Side-chain preferences of a nanobody directed at a Nostoc carboxypeptidase regulatory-like domain

The starting design is a nanobody that has no well-defined position on its target, a carboxypeptidase regulatory-like domain-containing protein from Nostoc. All structures and binding outcomes here come from computational prediction, not from experiment.

Target sequence, possibly one domain of the protein: MIPLIRSYTRSGVITDTQGQAIAGARVEAIQLDRGTRRFSVTNGAGVYYLEGLPQGKYALKINGKSAGSMKLEESSEAFQELNLQQPSIP

Starting nanobody: QVQLVESGGGLVQAGGSLRLSCAASGSTSSFDFEGWYRQAPGKERELVAAIDIDDGGQYYADSVKGRFTISRDNAKNTVYLQMNSLKPEDTAVYYCAAINFEGDRRYWGQGTQVTVSS

Modelled complex:
């Protein structure tokens, strides 16, 4: 029996609170129900690229600060653009 | 060695409230996340809510957002789940969990039953 293994990719631009792209930002996806953690550092255009993401609920962080969440499930697109903004100070 | 002990479950009428507690003991300084998961009969366990130990960031399943609140008392090593506006579909065994990414480890409590009657 071949196990079904789904792998998802998310990519997009990270912007600051003024809407400007942030190069060198560390973007993390942290799977809350398993142990998967993936990260990507934005390039000169502020683009990150996270692949190899299994299904699950994820915490998202930009430079160590919480930046929202996402859910990857069987119906989710295998690749999807996800643009994120660095969170403001609460 | 880590222990997670849940309390606060029980029987409640729909629309009611409960507060679950999870006291952690042992080597707890390495936790990255703590949270609550639930499993209803015949269903897979699902995430309910989680809290980031370092920055307090909170994460919720869509089905409980706006009704449940997770919080943590760092001095007591205790995480809480305040459950308001309870519905019969919230009926499940609720498990406390802690996650240590560096050690690739997950810790689970024994579970506490929450039953919501209509």
């Amino acid at each position: 029996m071949i196990p079904l293994i789904r792998s998802y990719t998310r990519s997009g631009v990270i912007t600051d609170t003024q809407g400007q792209a942030i190069a060198g930002a560390r973007v993390e996806a942290i799977q809350l129900d398993r142990g998967t953690r993936r990260f990507s550092v934005t390039n000169g255009a502020g683009v990150y690229y996270l692949e190899g993401l299994p299904q699950g609920k994820y915490a998202l962080k930009i430079n160590g600060k919480s930046a929202g969440s996402m859910k990857l499930e069987e119906s989710s697109e295998a690749f999807q653009e996800l643009n994120l903004q660095q969170p403001s100070i609460p | 060695q880590v222990q997670l002990v849940e309390s606060g479950g029980g029987l409640v009428q729909a629309g009611g409230s409960l507060r679950l507690s999870c006291a952690a003991s042992g080597s707890t300084s390495s936790f990255d996340f703590e949270g609550w998961y639930r499993q209803a009969p015949g269903k897979e366990r699902e995430l309910v809510a989680a809290i980031d130990i370092d920055d307090g960031g909170q994460y919720y399943a869509d089905s409980v957002k706006g009704r449940f609140t997770i919080s943590r008392d760092n001095a007591k090593n205790t995480v809480y789940l305040q459950m308001n506006s309870l519905k019969p579909e919230d009926t499940a065994v609720y498990y406390c969990a802690a996650i240590n990414f560096e050690g690739d480890r997950r810790y689970w409590g024994q579970g506490t039953q929450v039953t919501v009657s209509s």

Residues are numbered sequentially along each chain, not by an antibody scheme. All mutations are in the nanobody, and each mutant is built from and compared with the reference, the best design up to that point.

The CDR3 mutations F101M and R106F are together predicted to boost binding. The nanobody now settles into a defined pose, with M101 against target I30, G35 and R37, and F106 against target R34 and G35. Methionine may fit more easily than a rigid ring, and removing R106 may relieve repulsion from the target's arginines, but the two effects cannot be separated. This mutant becomes the reference.

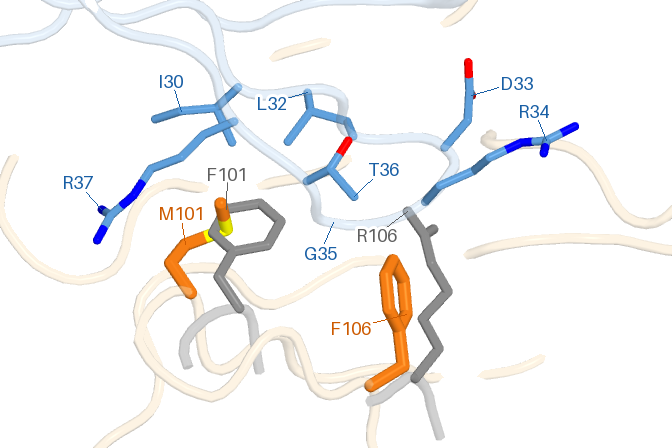
F101M and R106F beside target residues I30 to R37, with old side chains in gray, new ones in orange and the target in blue. In every panel, a dashed line is a polar contact in that particular model; a bond that most other predictions lack is treated as absent in the text.

With D55I in CDR2 and D104N in CDR3, predicted binding is greatly reduced. In the reference, D55 hydrogen-bonds to target S66, including its backbone, while D104 only grazes target G35. The mutant has no reliable pose. Isoleucine cannot accept hydrogen bonds, which makes D55I the likelier cause, and neither mutation is kept.

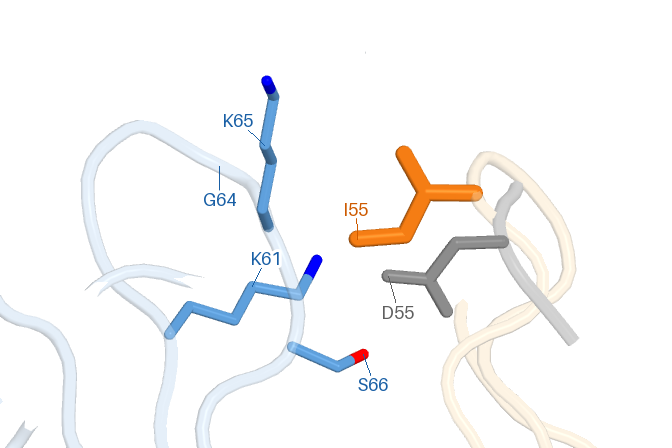
D55I with target K61, G64, K65 and S66.

The mutant carrying D55Y and F106Y is predicted to bind far more weakly. It again lacks a defined pose. A bulky tyrosine probably cannot reproduce the short aspartate's bonds to target S66, and the cost of adding a hydroxyl to F106, beside target R34 and G35, remains unknown. The reference stands.

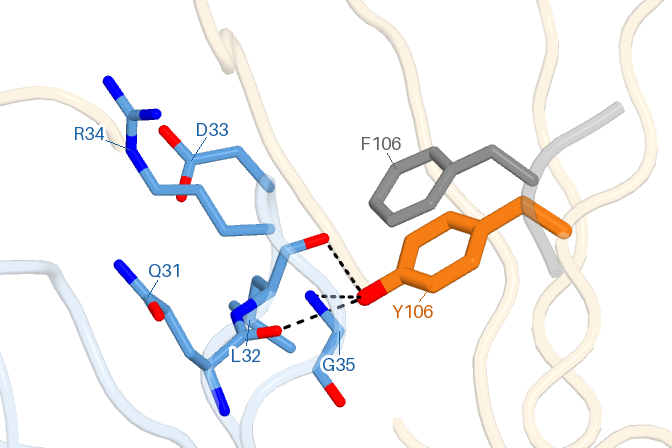
F106Y with target residues Q31 to G35.

M101L and E102D, both in CDR3, are predicted to improve binding. Leucine preserves the methionine's packing on target I30, G35 and R37. Whereas E102 hardly reached target R37, the shorter D102 forms a salt bridge with it, and F106 gains contact with target D33. The charge is unchanged, so better placement of the carboxylate plausibly contributes. Both mutations are carried forward.

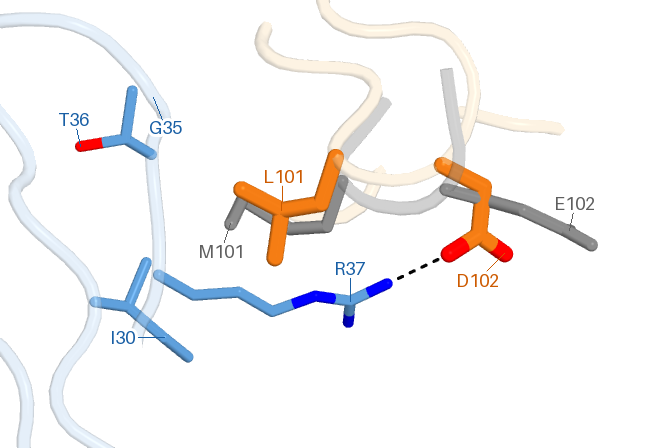
M101L and E102D with target I30, G35, T36 and R37.

The CDR2 pair D55G and Y59F is expected to hurt binding. G55 makes no stable contact where the aspartate bonded to target S66. F59 still lies against target L32, A59 and S69, but lacks the hydroxyl that also bonded to that serine, and F106 leaves target D33. The pose survives, perhaps because the ring is retained, but the mutant is discarded.

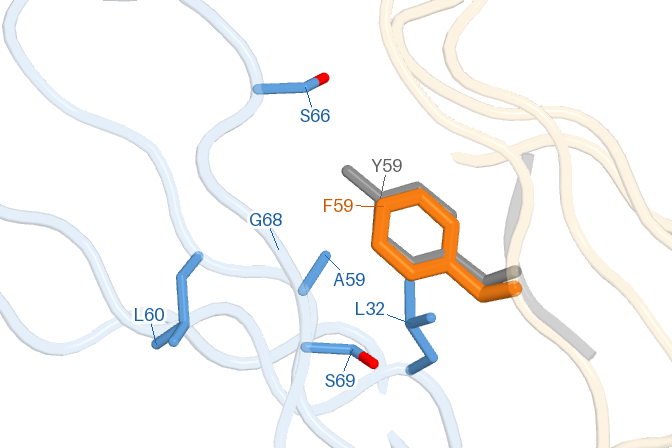
Y59F with target L32, A59, L60, S66, G68 and S69.

D52Q and Y59L, also in CDR2, are predicted to diminish binding sharply. They remove the charge that paired D52 with target K61 and the ring that covered target L32, A59 and S69, and no dependable pose remains. Leucine may be too small for that surface, although either mutation could be responsible. Neither is retained.

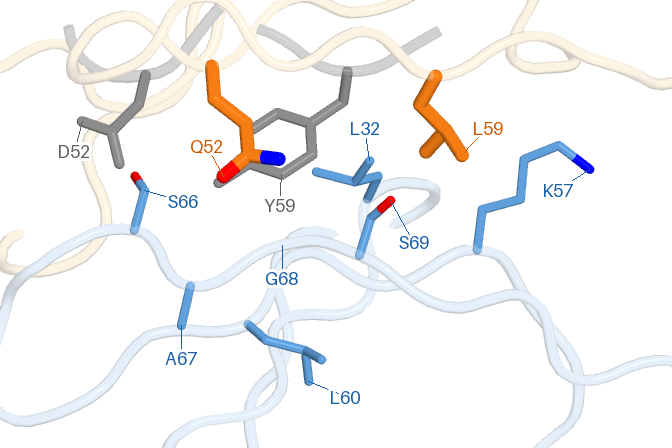
Y59L and D52Q with target L32, K57, L60 and S66 to S69.

Combining F33Y in CDR1 with D52M is expected to help binding. F33 rested on target I30, L32 and A59; the tyrosine keeps I30 and L32 and adds a hydrogen bond to the L32 backbone. M52 packs against target K61 in place of the old salt bridge, and nearby D54 takes over the charge pairing. The lysine thus seems well served by a nonpolar neighbor and an acid together. Nanobody A50 also gains contact with target L32, and L101 with target T36, while F106 loses target D33. This becomes the new reference.

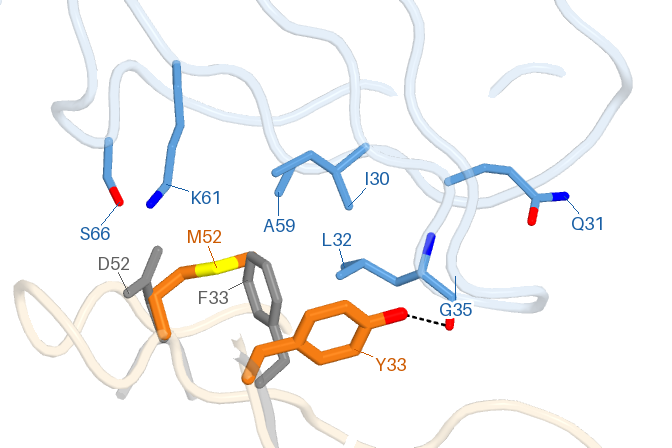
F33Y and D52M with target I30, Q31, L32, G35, A59, K61 and S66.

Predicted binding is much reduced by Y33Q and Y59H. Both tyrosines packed on target L32, and Y33 also bonded to its backbone; without them the nanobody cannot be placed with confidence. Glutamine and histidine can form hydrogen bonds, but probably offer too little nonpolar surface to cover a leucine. Both tyrosines stay.

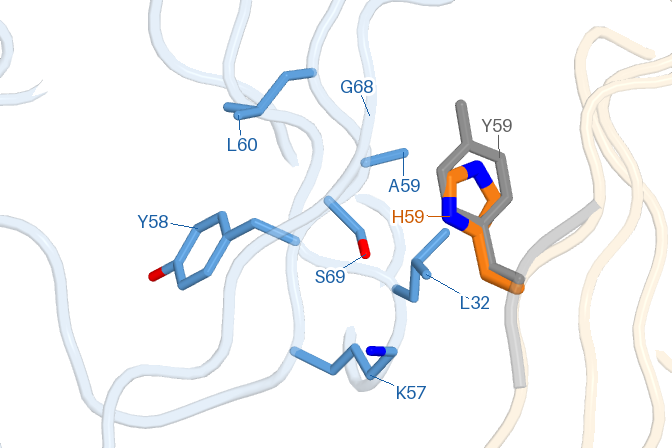
Y59H with target L32, K57 to L60, G68 and S69.

Y33T, paired with G57N in CDR2, is predicted to impair binding severely. The short threonine only brushes target L32, losing the packing on target I30 and the backbone bond. N57 packs on and hydrogen-bonds to target S66, which the glycine scarcely touched, but Y59 loses its own bond there and L101 leaves target T36. The new polar contact apparently cannot make up for these losses, and the reference is unchanged.

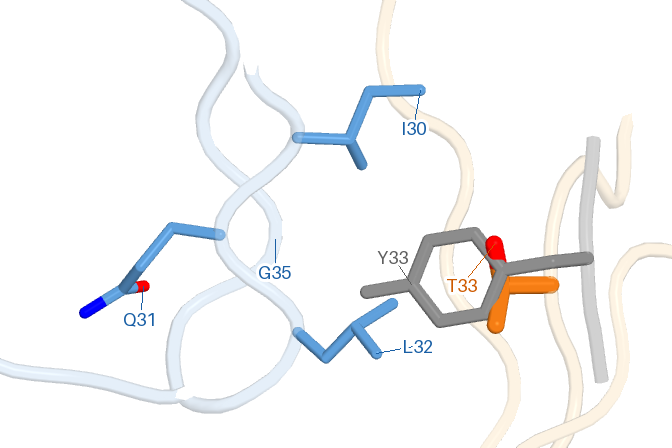
Y33T with target I30, Q31, L32 and G35.

With S30G in CDR1 and G57A, the nanobody is predicted to bind much more tightly. The contacts do not explain this. Nanobody position 30 has no steady contact before or after, A57 touches target S66 as lightly as the glycine did, and Y59 even loses its hydrogen bond to that serine. An effect on loop shape is possible, since glycine frees a backbone and alanine restricts it. Both mutations enter the reference.

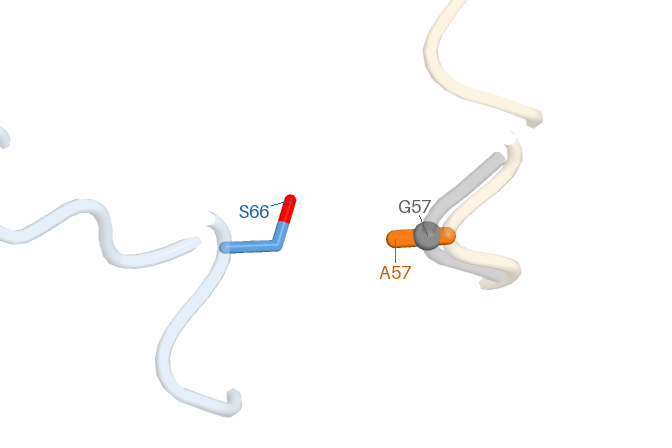
G57A with target S66.

D55H and Y59R are expected to hurt binding badly. The mutant has no settled pose, having given up the aspartate bonded to target S66 and the ring on target L32, A59 and S69. Added positive charge may also be unwelcome on a face bearing target K57, K61 and K71. The pair is dropped.

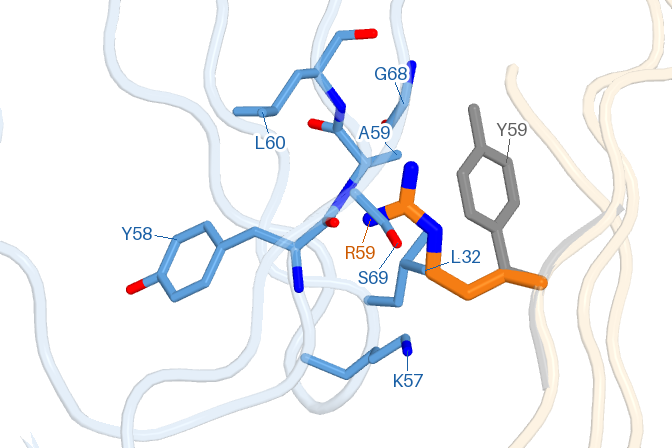
Y59R with target L32, K57 to L60, G68 and S69, the mutant laid onto the reference pose.

The combination of D54E in CDR2 and F106Q is predicted to diminish binding. E54 keeps the negative charge but loses the salt bridge to target K61 and merely grazes target G64, suggesting that side-chain length matters. Q106 trades packing on target R34 and G35 for a hydrogen bond to the R34 backbone. Nanobody I99 gains contact with target G35, but the reference is still preferred.

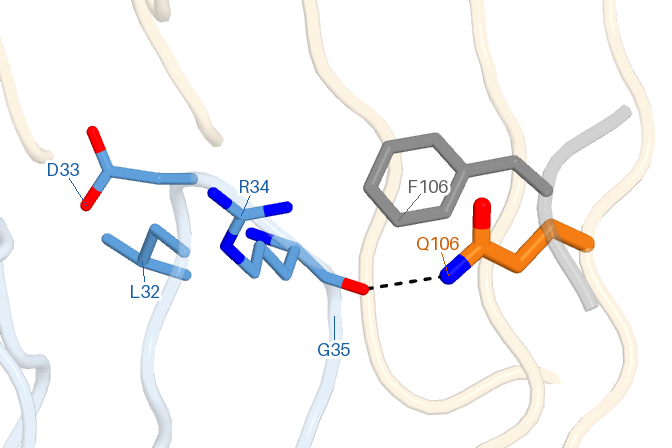
F106Q with target L32, D33, R34 and G35.

M52N and L101F are predicted to impair binding heavily. The methionine on target K61 and the leucine on target I30, G35 and R37 are both replaced, and the defined pose disappears. The starting design also had F101 and no such pose, which hints that a ring fits poorly here, though the polar N52 may share the blame. Neither is adopted.

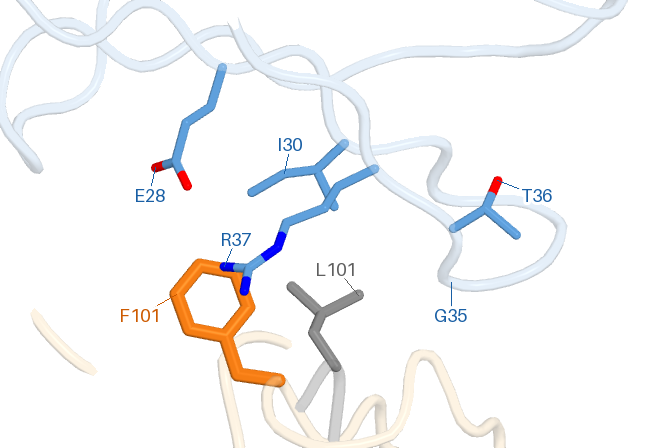
L101F with target E28, I30, G35, T36 and R37.

With Y33F and F106M, predicted binding is essentially unchanged. F33 gives up the backbone hydrogen bond but packs on target I30, L32 and G35. M106 holds only target R34, while nanobody I99 picks up target G35. Unless the two mutations offset each other, the ring at position 33 matters more than its hydroxyl, and position 106 tolerates another large nonpolar residue. The reference is retained.

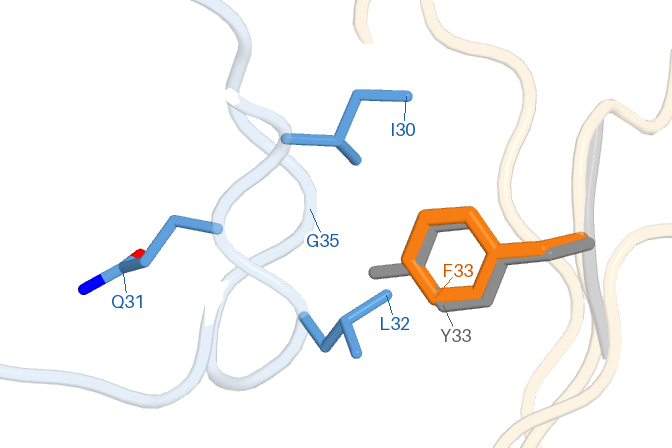
Y33F with target I30, Q31, L32 and G35.

The mutant with D55L and Y59N is predicted to bind much more weakly. No reliable pose is found. Leucine cannot hydrogen-bond to target S66, and asparagine is small and polar where the tyrosine covered target L32, A59 and S69, so both positions probably receive unsuitable chemistry. The mutant is set aside.

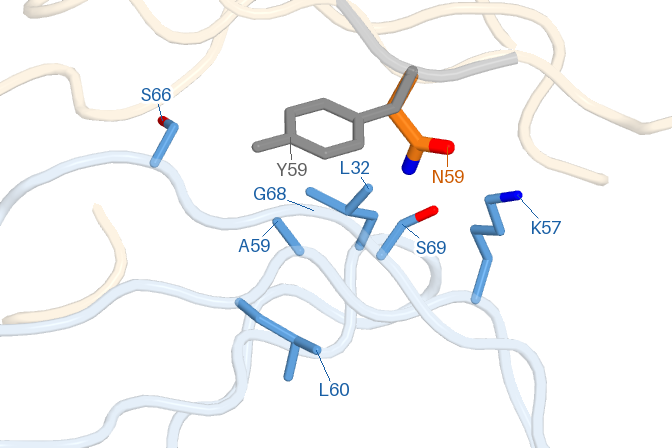
Y59N with target L32, K57, A59, L60, S66, G68 and S69, the mutant laid onto the reference pose.

For Y33L with D54H, predicted binding is strongly reduced. L33 packs on target L32 but loses target I30 and the backbone bond, and H54 makes no lasting contact where the aspartate paired with target K61. Nanobody A50 leaves target L32 and L101 leaves target R37, although I99 gains target G35. Hydrophobicity alone may not suffice at position 33, but the lost salt bridge confounds that reading. Neither mutation is kept.

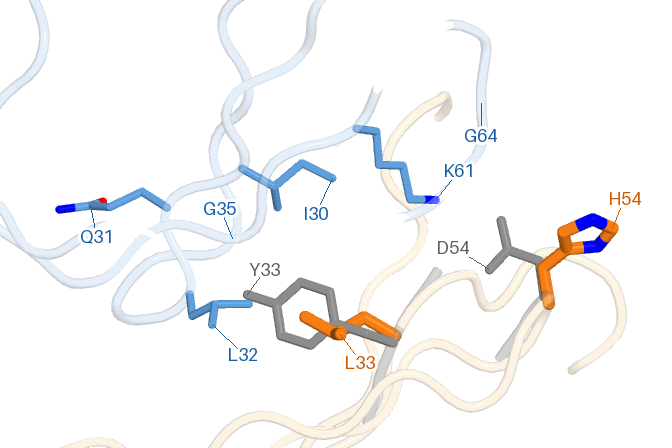
Y33L and D54H with target I30, Q31, L32, G35, K61 and G64.

Y33H and D55R are predicted to diminish binding greatly. The nanobody has no defined pose once a smaller, more polar ring replaces the tyrosine on target I30 and L32 and an arginine replaces the acid at target S66. Repulsion from nearby target K61 and K65 may add to the loss. The reference stands.

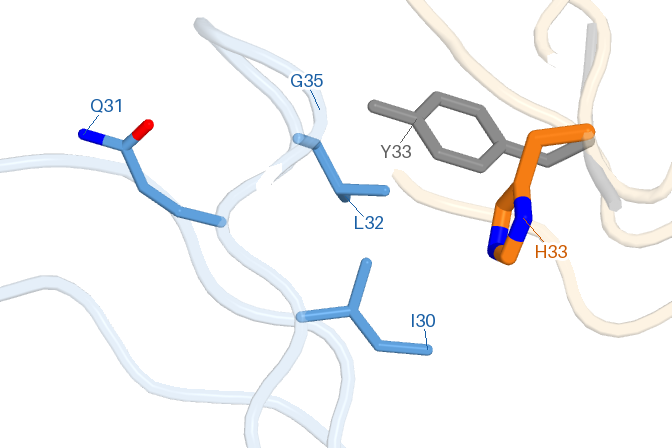
Y33H with target I30, Q31, L32 and G35, the mutant laid onto the reference pose.

D55G with D104P is expected to hurt binding severely. Glycine removes the side chain that bonded to target S66, and this time the pose is lost too. Since an earlier D55G mutant kept its pose, proline may do further harm by constraining CDR3, even though D104 only skimmed target G35. Both are rejected.

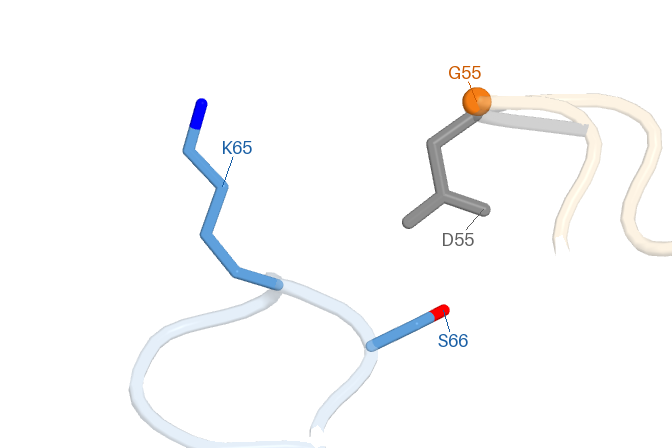
D55G with target K65 and S66, the mutant laid onto the reference pose.

Y33V and D102Q are predicted to impair binding substantially. Valine, like threonine before it, barely reaches target L32 and loses target I30 and the backbone bond. The neutral Q102 only grazes target R37 where the aspartate formed a salt bridge, and L101 also loses that arginine. New contacts of M52 with target I30 and I99 with target G35 apparently do not compensate, and the mutant is not kept.

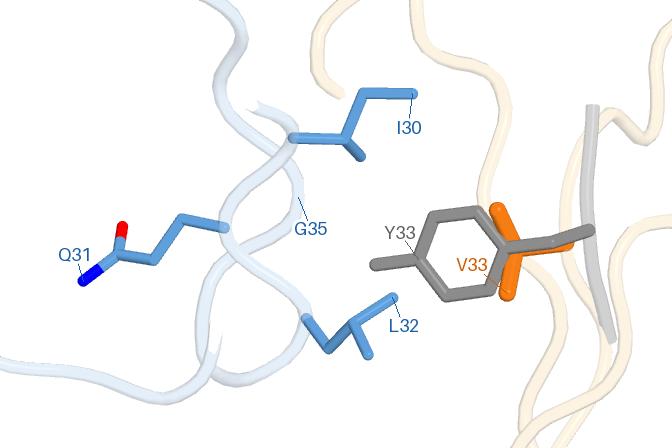
Y33V with target I30, Q31, L32 and G35.

The best design overall is therefore the reference established by S30G and G57A, which also carries F33Y, D52M, F101L, E102D and R106F. It has a confidently modelled interface and is predicted to bind far more tightly than the starting design.

Final nanobody: QVQLVESGGGLVQAGGSLRLSCAASGSTSGFDYEGWYRQAPGKERELVAAIMIDDGAQYYADSVKGRFTISRDNAKNTVYLQMNSLKPEDTAVYYCAAINLDGDRFYWGQGTQVTVSS

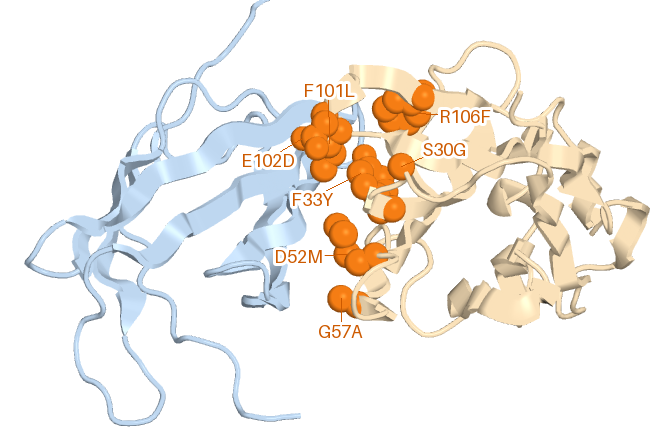
The final complex, with the target in pale blue, the nanobody in pale orange and side chains that differ from the start as orange spheres.

Because every mutant carries a pair of changes, preferences at single positions remain inferences. The predictions favor enclosing target L32 with large aromatic residues: tyrosine or phenylalanine at nanobody position 33, reaching target I30, and tyrosine at 59, extending over target A59 and S69. Nanobody A50 and framework L47 add packing on that leucine, and framework Y37 bonds to its backbone. Leucine at 101 suits target I30, G35 and R37, methionine at 52 suits target K61, and phenylalanine, or perhaps methionine, at 106 suits target R34.

Around this nonpolar center, the predictions favor aspartates: D54 for target K61, D55 for target S66 and D102 for target R37. In the framework, untested by mutation, D62 pairs with target K71 and the Y60 backbone bonds to target K57, which also lies close to the like-charged nanobody K65. G30 and A57 are favored as a pair, for reasons the contacts leave open. The predictions argue against small or strongly polar replacements for the rings at 33 and 59, a ring at 101, any tested substitute for D55, lengthening or neutralizing the acids at 54 and 102, and added positive charge facing this basic surface.